Side-chain substitutions in a minibinder against a Limnohabitans cupin

The target was a cupin from an unclassified Limnohabitans, possibly a single domain of the protein.

Target sequence: MSHASQLPDCDHSPTGIDGVTWNIMGQVYTPKQYDDKQFVWHATFPEESFVPPHTHPEQDEYLSPLNGSVEVVIEGVRTIVRTGEIGYLPKGIPHAFYNNSGKVVQAIFWAEPAGELPALYRRIHNIANPRKVTEISPEFGVVFEQPISSAR

Starting minibinder: SKEEIDKAWNKLSPKLPPPFSWMIYFMLLDVFEGKISEEDKQEIKELLKELAESKGDVEKAKEIFRRYRQAKREIEKDLKELEELEKEQ

Co-folded model of the target and the binder:
Amino acid sequence: MSHASQLPDCDHSPTGIDGVTWNIMGQVYTPKQYDDKQFVWHATFPEESFVPPHTHPEQDEYLSPLNGSVEVVIEGVRTIVRTGEIGYLPKGIPHAFYNNSGKVVQAIFWAEPAGELPALYRRIHNIANPRKVTEISPEFGVVFEQPISSAR
Amino acid sequence: SKEEIDKAWNKLSPKLPPPFSWMIYFMLLDVFEGKISEEDKQEIKELLKELAESKGDVEKAKEIFRRYRQAKREIEKDLKELEELEKEQ
Repeated sequence: MSHASQLPDCDHSPTGIDGVTWNIMGQVYTPKQYDDKQFVWHATFPEESFVPPHTHPEQDEYLSPLNGSVEVVIEGVRTIVRTGEIGYLPKGIPHAFYNNSGKVVQAIFWAEPAGELPALYRRIHNIANPRKVTEISPEFGVVFEQPISSAR
Repeated sequence: SKEEIDKAWNKLSPKLPPPFSWMIYFMLLDVFEGKISEEDKQEIKELLKELAESKGDVEKAKEIFRRYRQAKREIEKDLKELEELEKEQ
């Protein structure tokens, strides 16, 4: 009997619901389950993947790495979410992600409620220009950080 | 302007792996649209220059982004402290 248990077929997760896979700024997202109450997706983060500070005003978000770790910044406070842990990203609170682990990281994400996230990912699929993403996202309930401002 | 940011982004982004696209964009956004001192903008411009000169070297890019993140935190801290002082008047 091998030392490894029968593992889930994680390498088969490139297929999403109805075969959907999204290219989100070089990260690969596949929807796994959604309804009005929640949206669950698998994300593949290449090395050095960065998701800049952004806010989900109406959604709680969670992540759990399937391998490695992800740096999460919540209101400027850095923490590491490791394989087997769950990171909580409260609605209305700015957060960012960074894969500085030195390897490709795969993680399960979910949001409660689903809101317009599936529609957002469909809309920005294959958009390479970050400016366009930041301009589109507010329509779908995701607000990215603004330029640094000295309020005068 | 959007046009200046897009032009600079299109020039820089192909030289680095796609994951760096976001950071390049935010550095440019701070330089061209940020409401910060010219001295602070110049600091970020020097980091962009170093990034352009790195010619796709991932380890140099990682160090430049670390320095950018640190600089941004310091600028934001200074702006917050200034705002608090103005409220005390």

All structures and effects on binding described here were computed, and none was measured.

The first mutant, D6V with L29A, was predicted to bind far more weakly than the starting design, which served as the reference. Binder Asp6 had formed a salt bridge with target Arg131 and a hydrogen bond with Asn129, while binder Leu29 lay against target Pro147. Valine can make neither polar interaction, and alanine has little reach. The mutant could not be placed reliably, so the cause stayed uncertain.

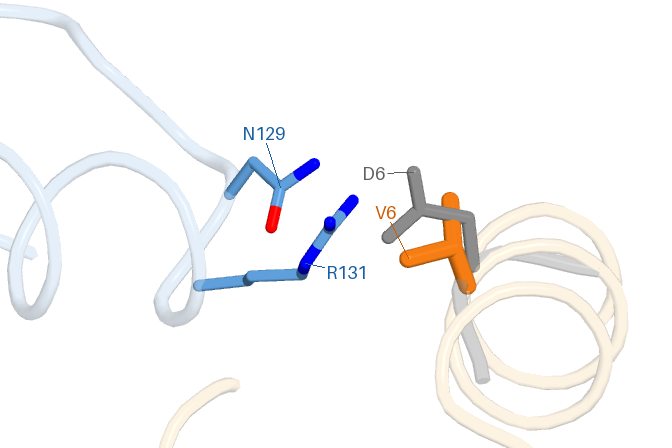
D6V near target Asn129 and Arg131, with the old side chain gray, the new one orange and target residues blue. These views use one predicted model apiece and draw its polar contacts as dashes; the text counts only contacts that most of the models share.

F20Y with K72H underperformed badly in silico. In the binder's second helix, Tyr20 touched target Glu48 as phenylalanine had. In the fourth, His72 stayed against target Ile148 but lost lysine's salt bridge to Glu145. Histidine is shorter and mostly uncharged, which may have contributed.

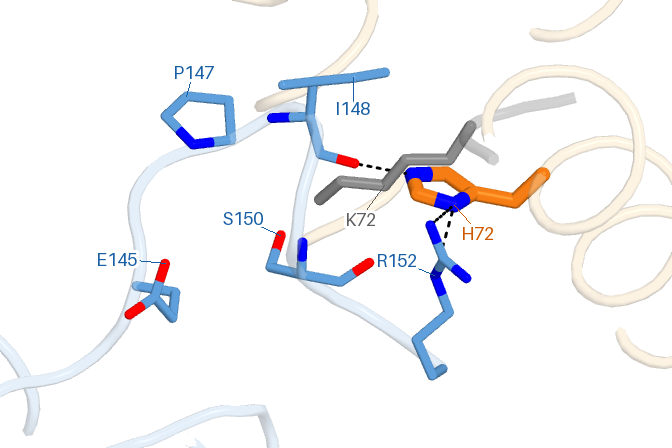
K72H with target Glu145, Pro147 and Ile148.

Y25L plus E83K gave a much poorer predicted binder. Leucine kept binder Tyr25's contacts with target Pro130 and Arg131, but had no hydroxyl for the hydrogen bond to Thr134. The binder's first helix also lost interactions. Binder residue 83 had only grazed the target, making tyrosine the likelier loss.

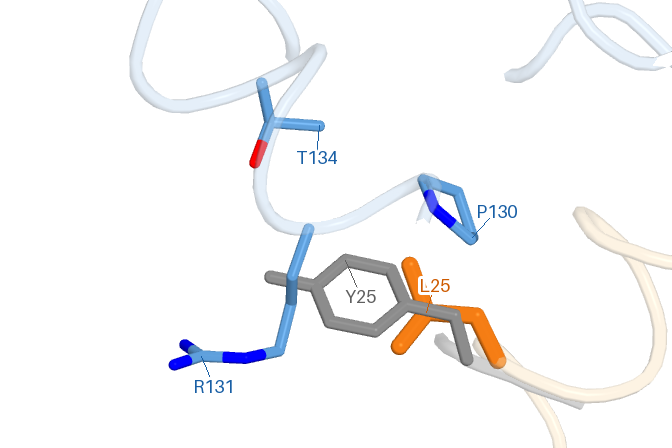
Y25L with target Pro130, Arg131 and Thr134.

Pairing F20Y with L82F made binding less likely, by the model. Binder Tyr20 added a hydrogen bond to the backbone of target Glu47, and residue 82 made no lasting contact in either form. Elsewhere, binder Asp6 lost its bond to target Asn129, and binder Phe26 left Glu145. The local contacts did not explain the decline.

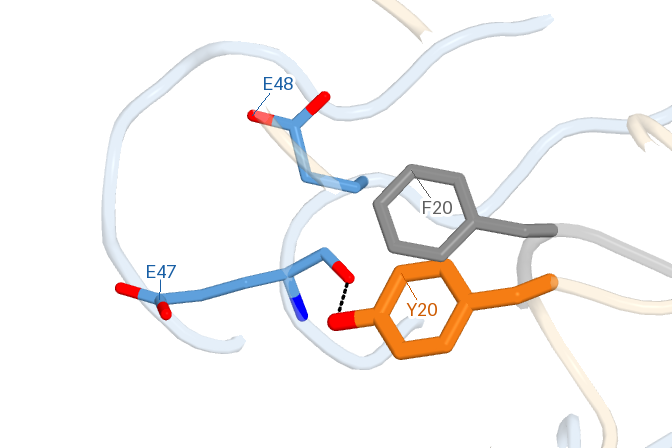
F20Y beside target Glu47 and Glu48.

The mutant carrying K2R, I36L and L79F was predicted to bind more weakly. Binder Arg2 preserved lysine's salt bridge to target Glu135, and Phe79 shifted from target Ser150 to Ser149. Binder Leu36 hardly reached target Ile148, and binder Asp30 lost its hydrogen bond to that residue's backbone, suggesting a looser hold on the target's tail.

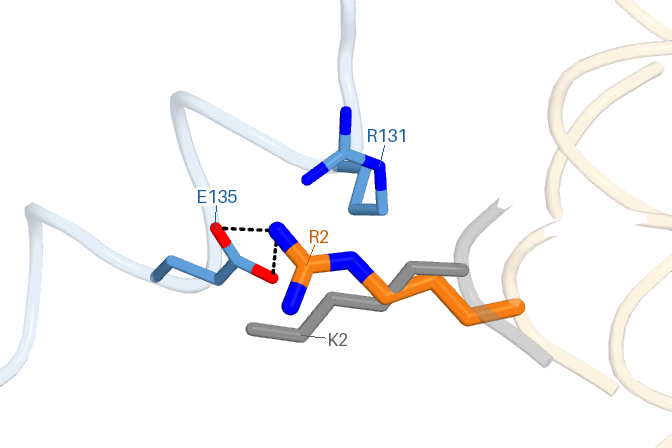
K2R with target Arg131 and Glu135.

D30R and E76K together were predicted to destabilize the complex severely. Binder Arg30 gave up aspartate's packing and hydrogen bond at target Ile148 and only brushed Pro147. A long, charged side chain probably suited this nonpolar patch poorly. Removing binder Glu76 from beside the like-charged target Glu145 did not compensate.

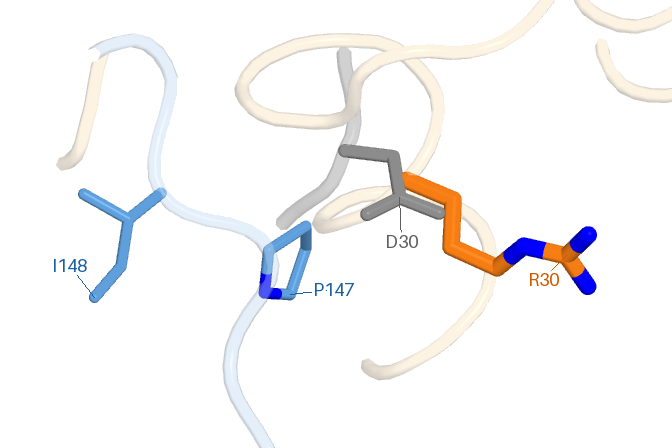
D30R near target Pro147 and Ile148.

With Y25M and L79N, the design became a poorer predicted binder. Like leucine, binder Met25 reached target Pro130 and Arg131 without bonding to Thr134, and first-helix contacts again thinned. Binder Asn79 also lost leucine's contact with target Ser150, so either substitution could have been responsible.

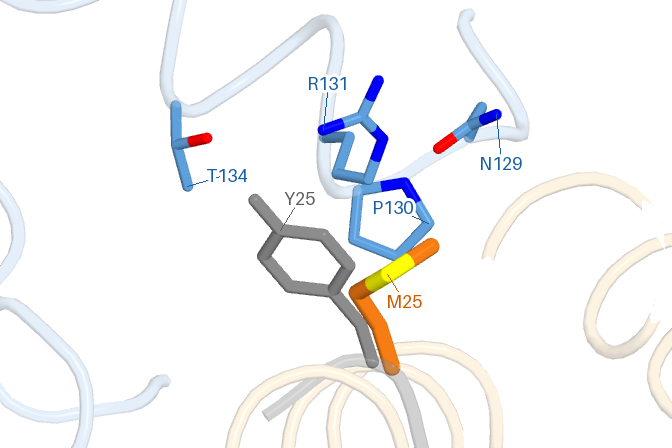
Y25M with target Pro130, Arg131 and Thr134.

W22F combined with E33N underperformed in silico. Binder Trp22 had filled a largely hydrophobic pocket formed by target Met25, Phe50, Pro52, Pro130, Val133, Thr134 and Phe144. The smaller ring no longer reached Phe50 or Thr134. Since binder Asn33 kept glutamate's contact with target Pro147, an underfilled pocket seemed the better explanation.

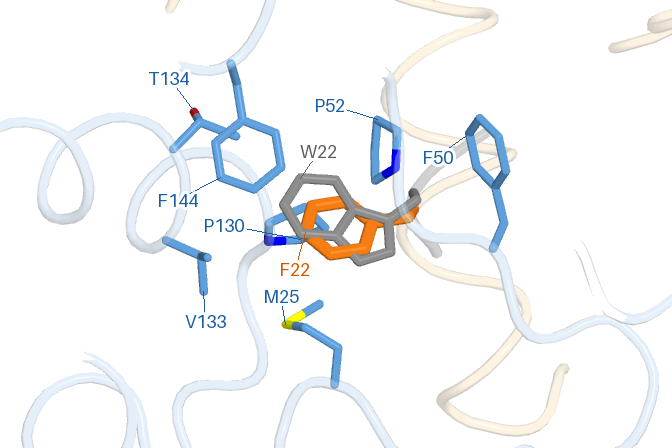
W22F among target Met25, Phe50, Pro52, Pro130, Val133, Thr134 and Phe144.

The combination of W22M, L29A and R69E was less likely to bind, by the model. Binder Met22 missed target Phe50, Thr134 and also Val133, again suggesting a need for bulk. Binder Ala29 still touched target Pro147. Binder Glu69 gained a hydrogen bond to target Tyr98 but lost arginine's salt bridge to Glu71.

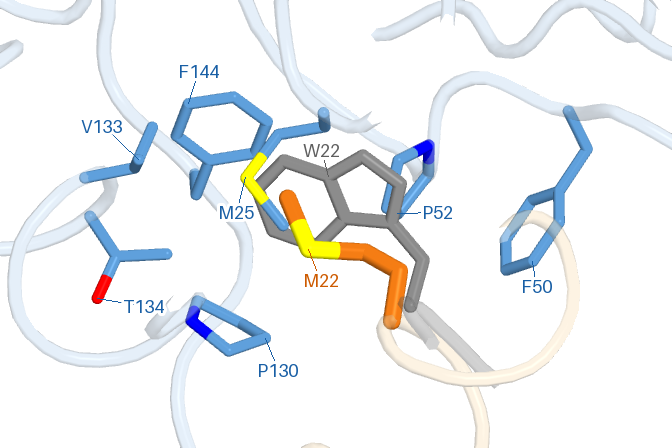
W22M among target Met25, Phe50, Pro52, Pro130, Val133, Thr134 and Phe144.

Predicted binding was far weaker with F20Y, Y25D and L29E, and no trustworthy binding mode emerged. Acids replaced binder residues that had rested on target Pro130 and Pro147. Burying charge against proline rings is generally costly, though that explanation remained an inference.

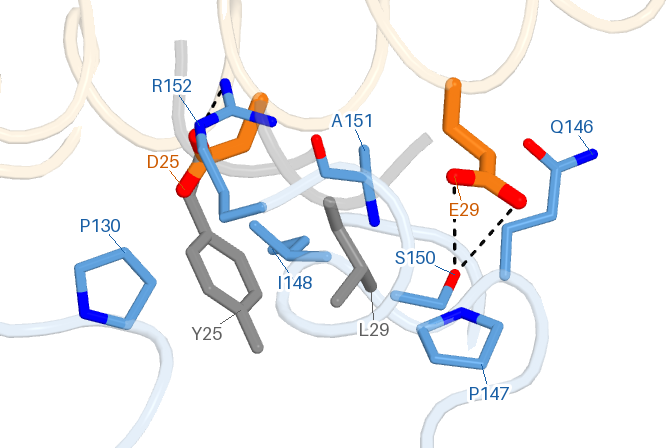
Y25D and L29E near target Pro130, Pro147 and Ile148.

P18I with K35H left predicted binding essentially unchanged. Binder Ile18 settled against target Gly26, whereas proline had only skimmed Met25. In a binder loop, His35 lost the backbone hydrogen bonds that Lys35 had made with target Ile148 and Ser150. Either these mattered little or the substitutions offset each other.

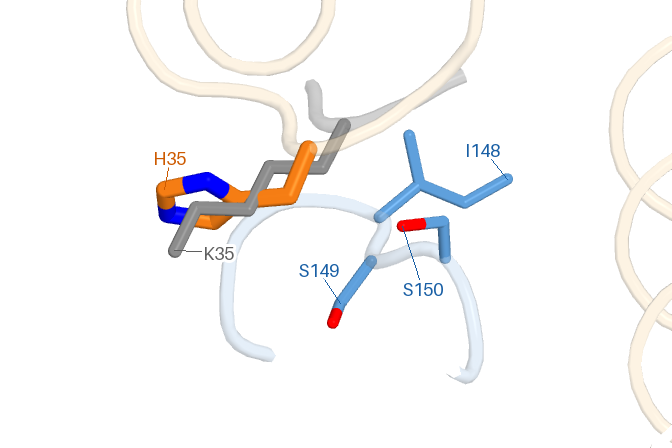
K35H beside target Ile148, Ser149 and Ser150.

M23Y and E83M yielded a poorer predicted binder. Binder Tyr23 lay on target Phe50 as methionine had, residue 83 lost a marginal touch on Ala151, and binder Trp9 slipped off target Ala128. These small differences offered no clear explanation.

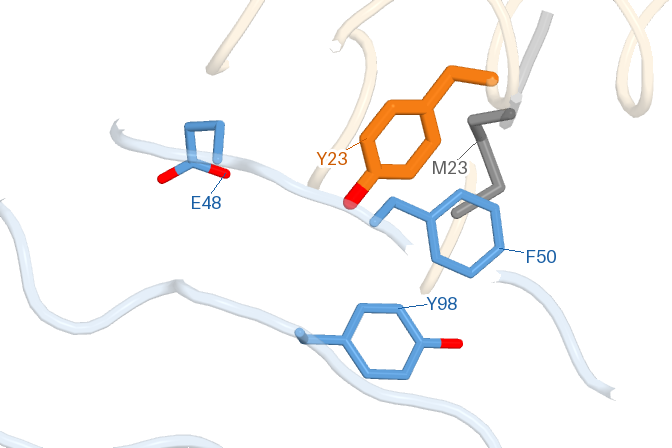
M23Y with target Glu48, Phe50 and Tyr98.

A mutant with F20L, R69Y and R73E was much less likely to bind, by the model, and had no dependable placement. Binder Phe20 had touched target Glu48, while Arg69 had paired with Glu71 and leaned on Tyr98. Removing two arginines and adding a glutamate may have been unfavorable near this acidic surface.

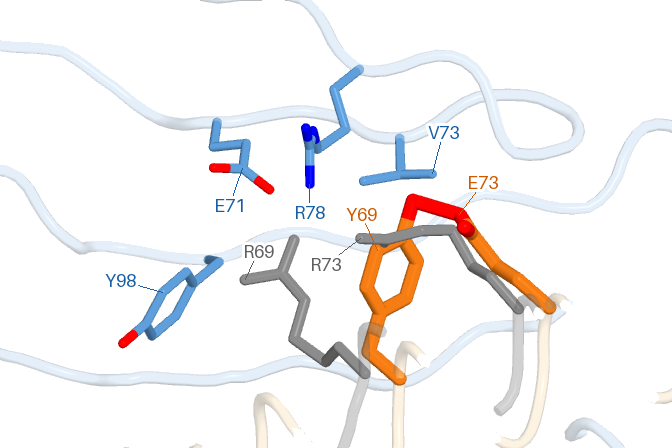
R69Y and R73E, laid onto the earlier design's pose, near target Glu71, Val73, Arg78 and Tyr98.

P18Q with P19S was predicted to bind more tightly and became the reference. At the start of the binder's second helix, Gln18 hydrogen-bonded to target Asn23 and lay against Met25 and Gly26. Binder Ser19 contacted target Gly26 and Pro46, where proline had met Glu48 and Ser49. Glutamine's amide offered a bond that proline and isoleucine could not, though removing both rigid prolines may also have helped.

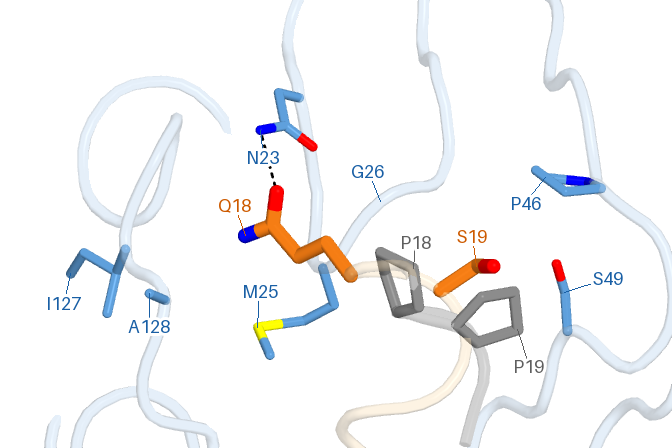
P18Q and P19S near target Asn23, Met25, Gly26 and Pro46.

Adding K2R, R73H and E83I made no appreciable difference in silico, so they were not kept. Binder Arg2 formed a salt bridge with target Glu135 that the new reference lacked, and His73 removed a like-charge approach to target Arg78. Meanwhile, binder residue 83 left target Arg152, and Asp6 and Trp9 lost contact with target Asn129. Gains and losses may have balanced.

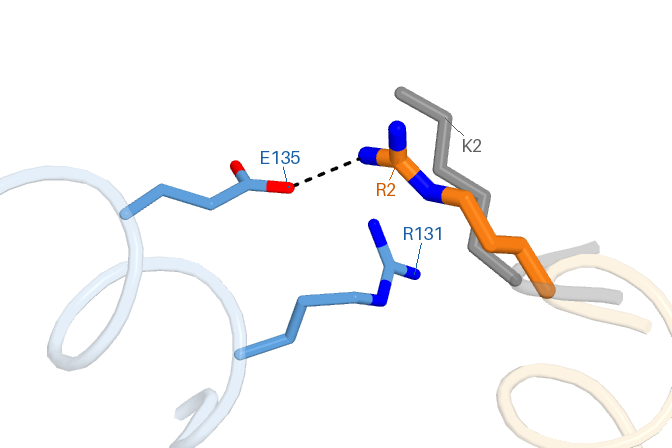
K2R between target Arg131 and Glu135.

F26W with D30M was predicted to stabilize the complex, and both were carried forward. Binder Phe26 had rested only on target Pro52, whereas tryptophan also covered Phe50, Pro53 and Glu145. Binder Asp30 by then scarcely touched target Ile148, while methionine lay against both it and Pro147. Better hydrophobic coverage was a plausible reason, although neither substitution was tried alone.

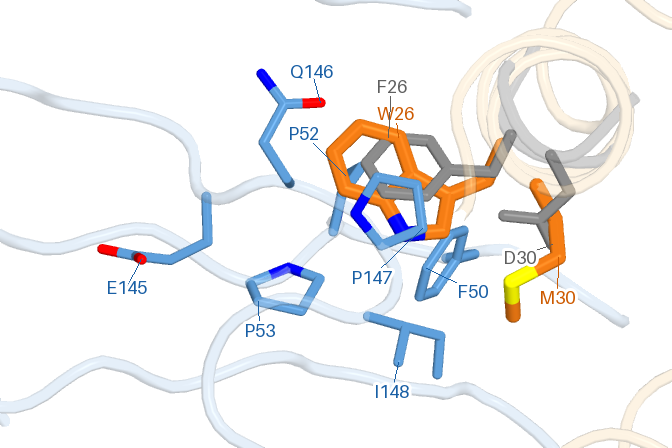
F26W and D30M with target Phe50, Pro52, Pro53, Glu145, Pro147 and Ile148.

P14A, S21G and G34A together outperformed that reference in silico and replaced it. Binder residue 14 stayed off the target, Gly21 remained marginal beside target Met25 and Pro130, and Ala34 just reached target Pro147 and Ile148. Such faint contacts did not account for the gain, which may have involved the binder's own conformation.

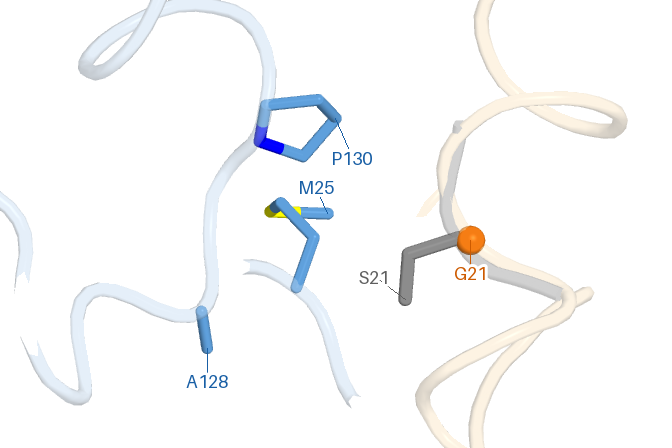
S21G near target Met25, Ala128 and Pro130.

Y25T with L79I was predicted to bind more weakly. Binder Thr25 retained target Pro130 but lost Arg131, and Ile79 traded leucine's contact with target Ala151 for a light touch on Ile148. Tyr25 had no hydrogen bond to target Thr134 in this reference, so its broad ring may have mattered in its own right.

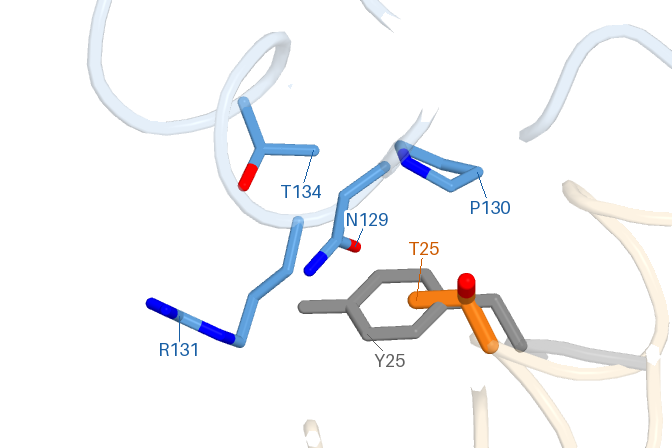
Y25T with target Pro130, Arg131 and Thr134.

The best design thus carried P14A, P18Q, P19S, S21G, F26W, D30M and G34A. It was a far better predicted binder than the start, with a confidently modelled interface.

Final minibinder: SKEEIDKAWNKLSAKLPQSFGWMIYWMLLMVFEAKISEEDKQEIKELLKELAESKGDVEKAKEIFRRYRQAKREIEKDLKELEELEKEQ

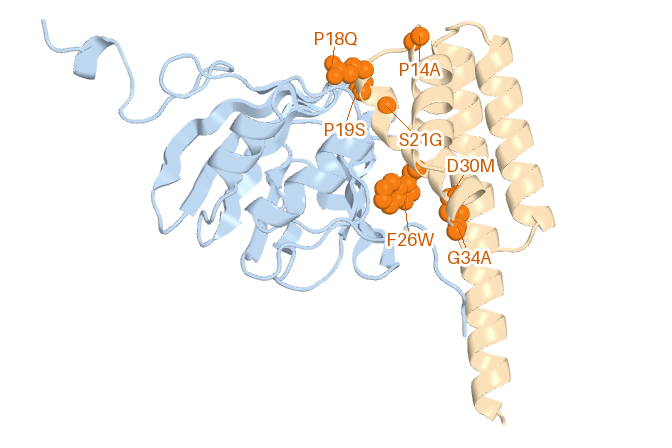
The final complex, with the target pale blue, the binder pale orange and side chains that differ from the start as orange spheres.

For this target, the predictions favored large nonpolar side chains along the binder's second helix: Trp22 in the pocket, Tyr25 over target Pro130 and Arg131, Trp26 across Phe50, Pro52 and Pro53, and Leu29 and Met30 against the Pro147 and Ile148 stretch. Around that core, they favored polar binder residues Gln18 and Ser19 near target Asn23 and Gly26, Asp6 opposite Arg131, and basic Lys62 and Arg69 facing Glu47 and Glu48.

They argued against shrinking binder residues 22 or 25, putting glutamate at 29 or arginine at 30, and replacing Phe20, Arg69 or Leu79. Because every mutant combined substitutions, these preferences remained inferences about individual positions.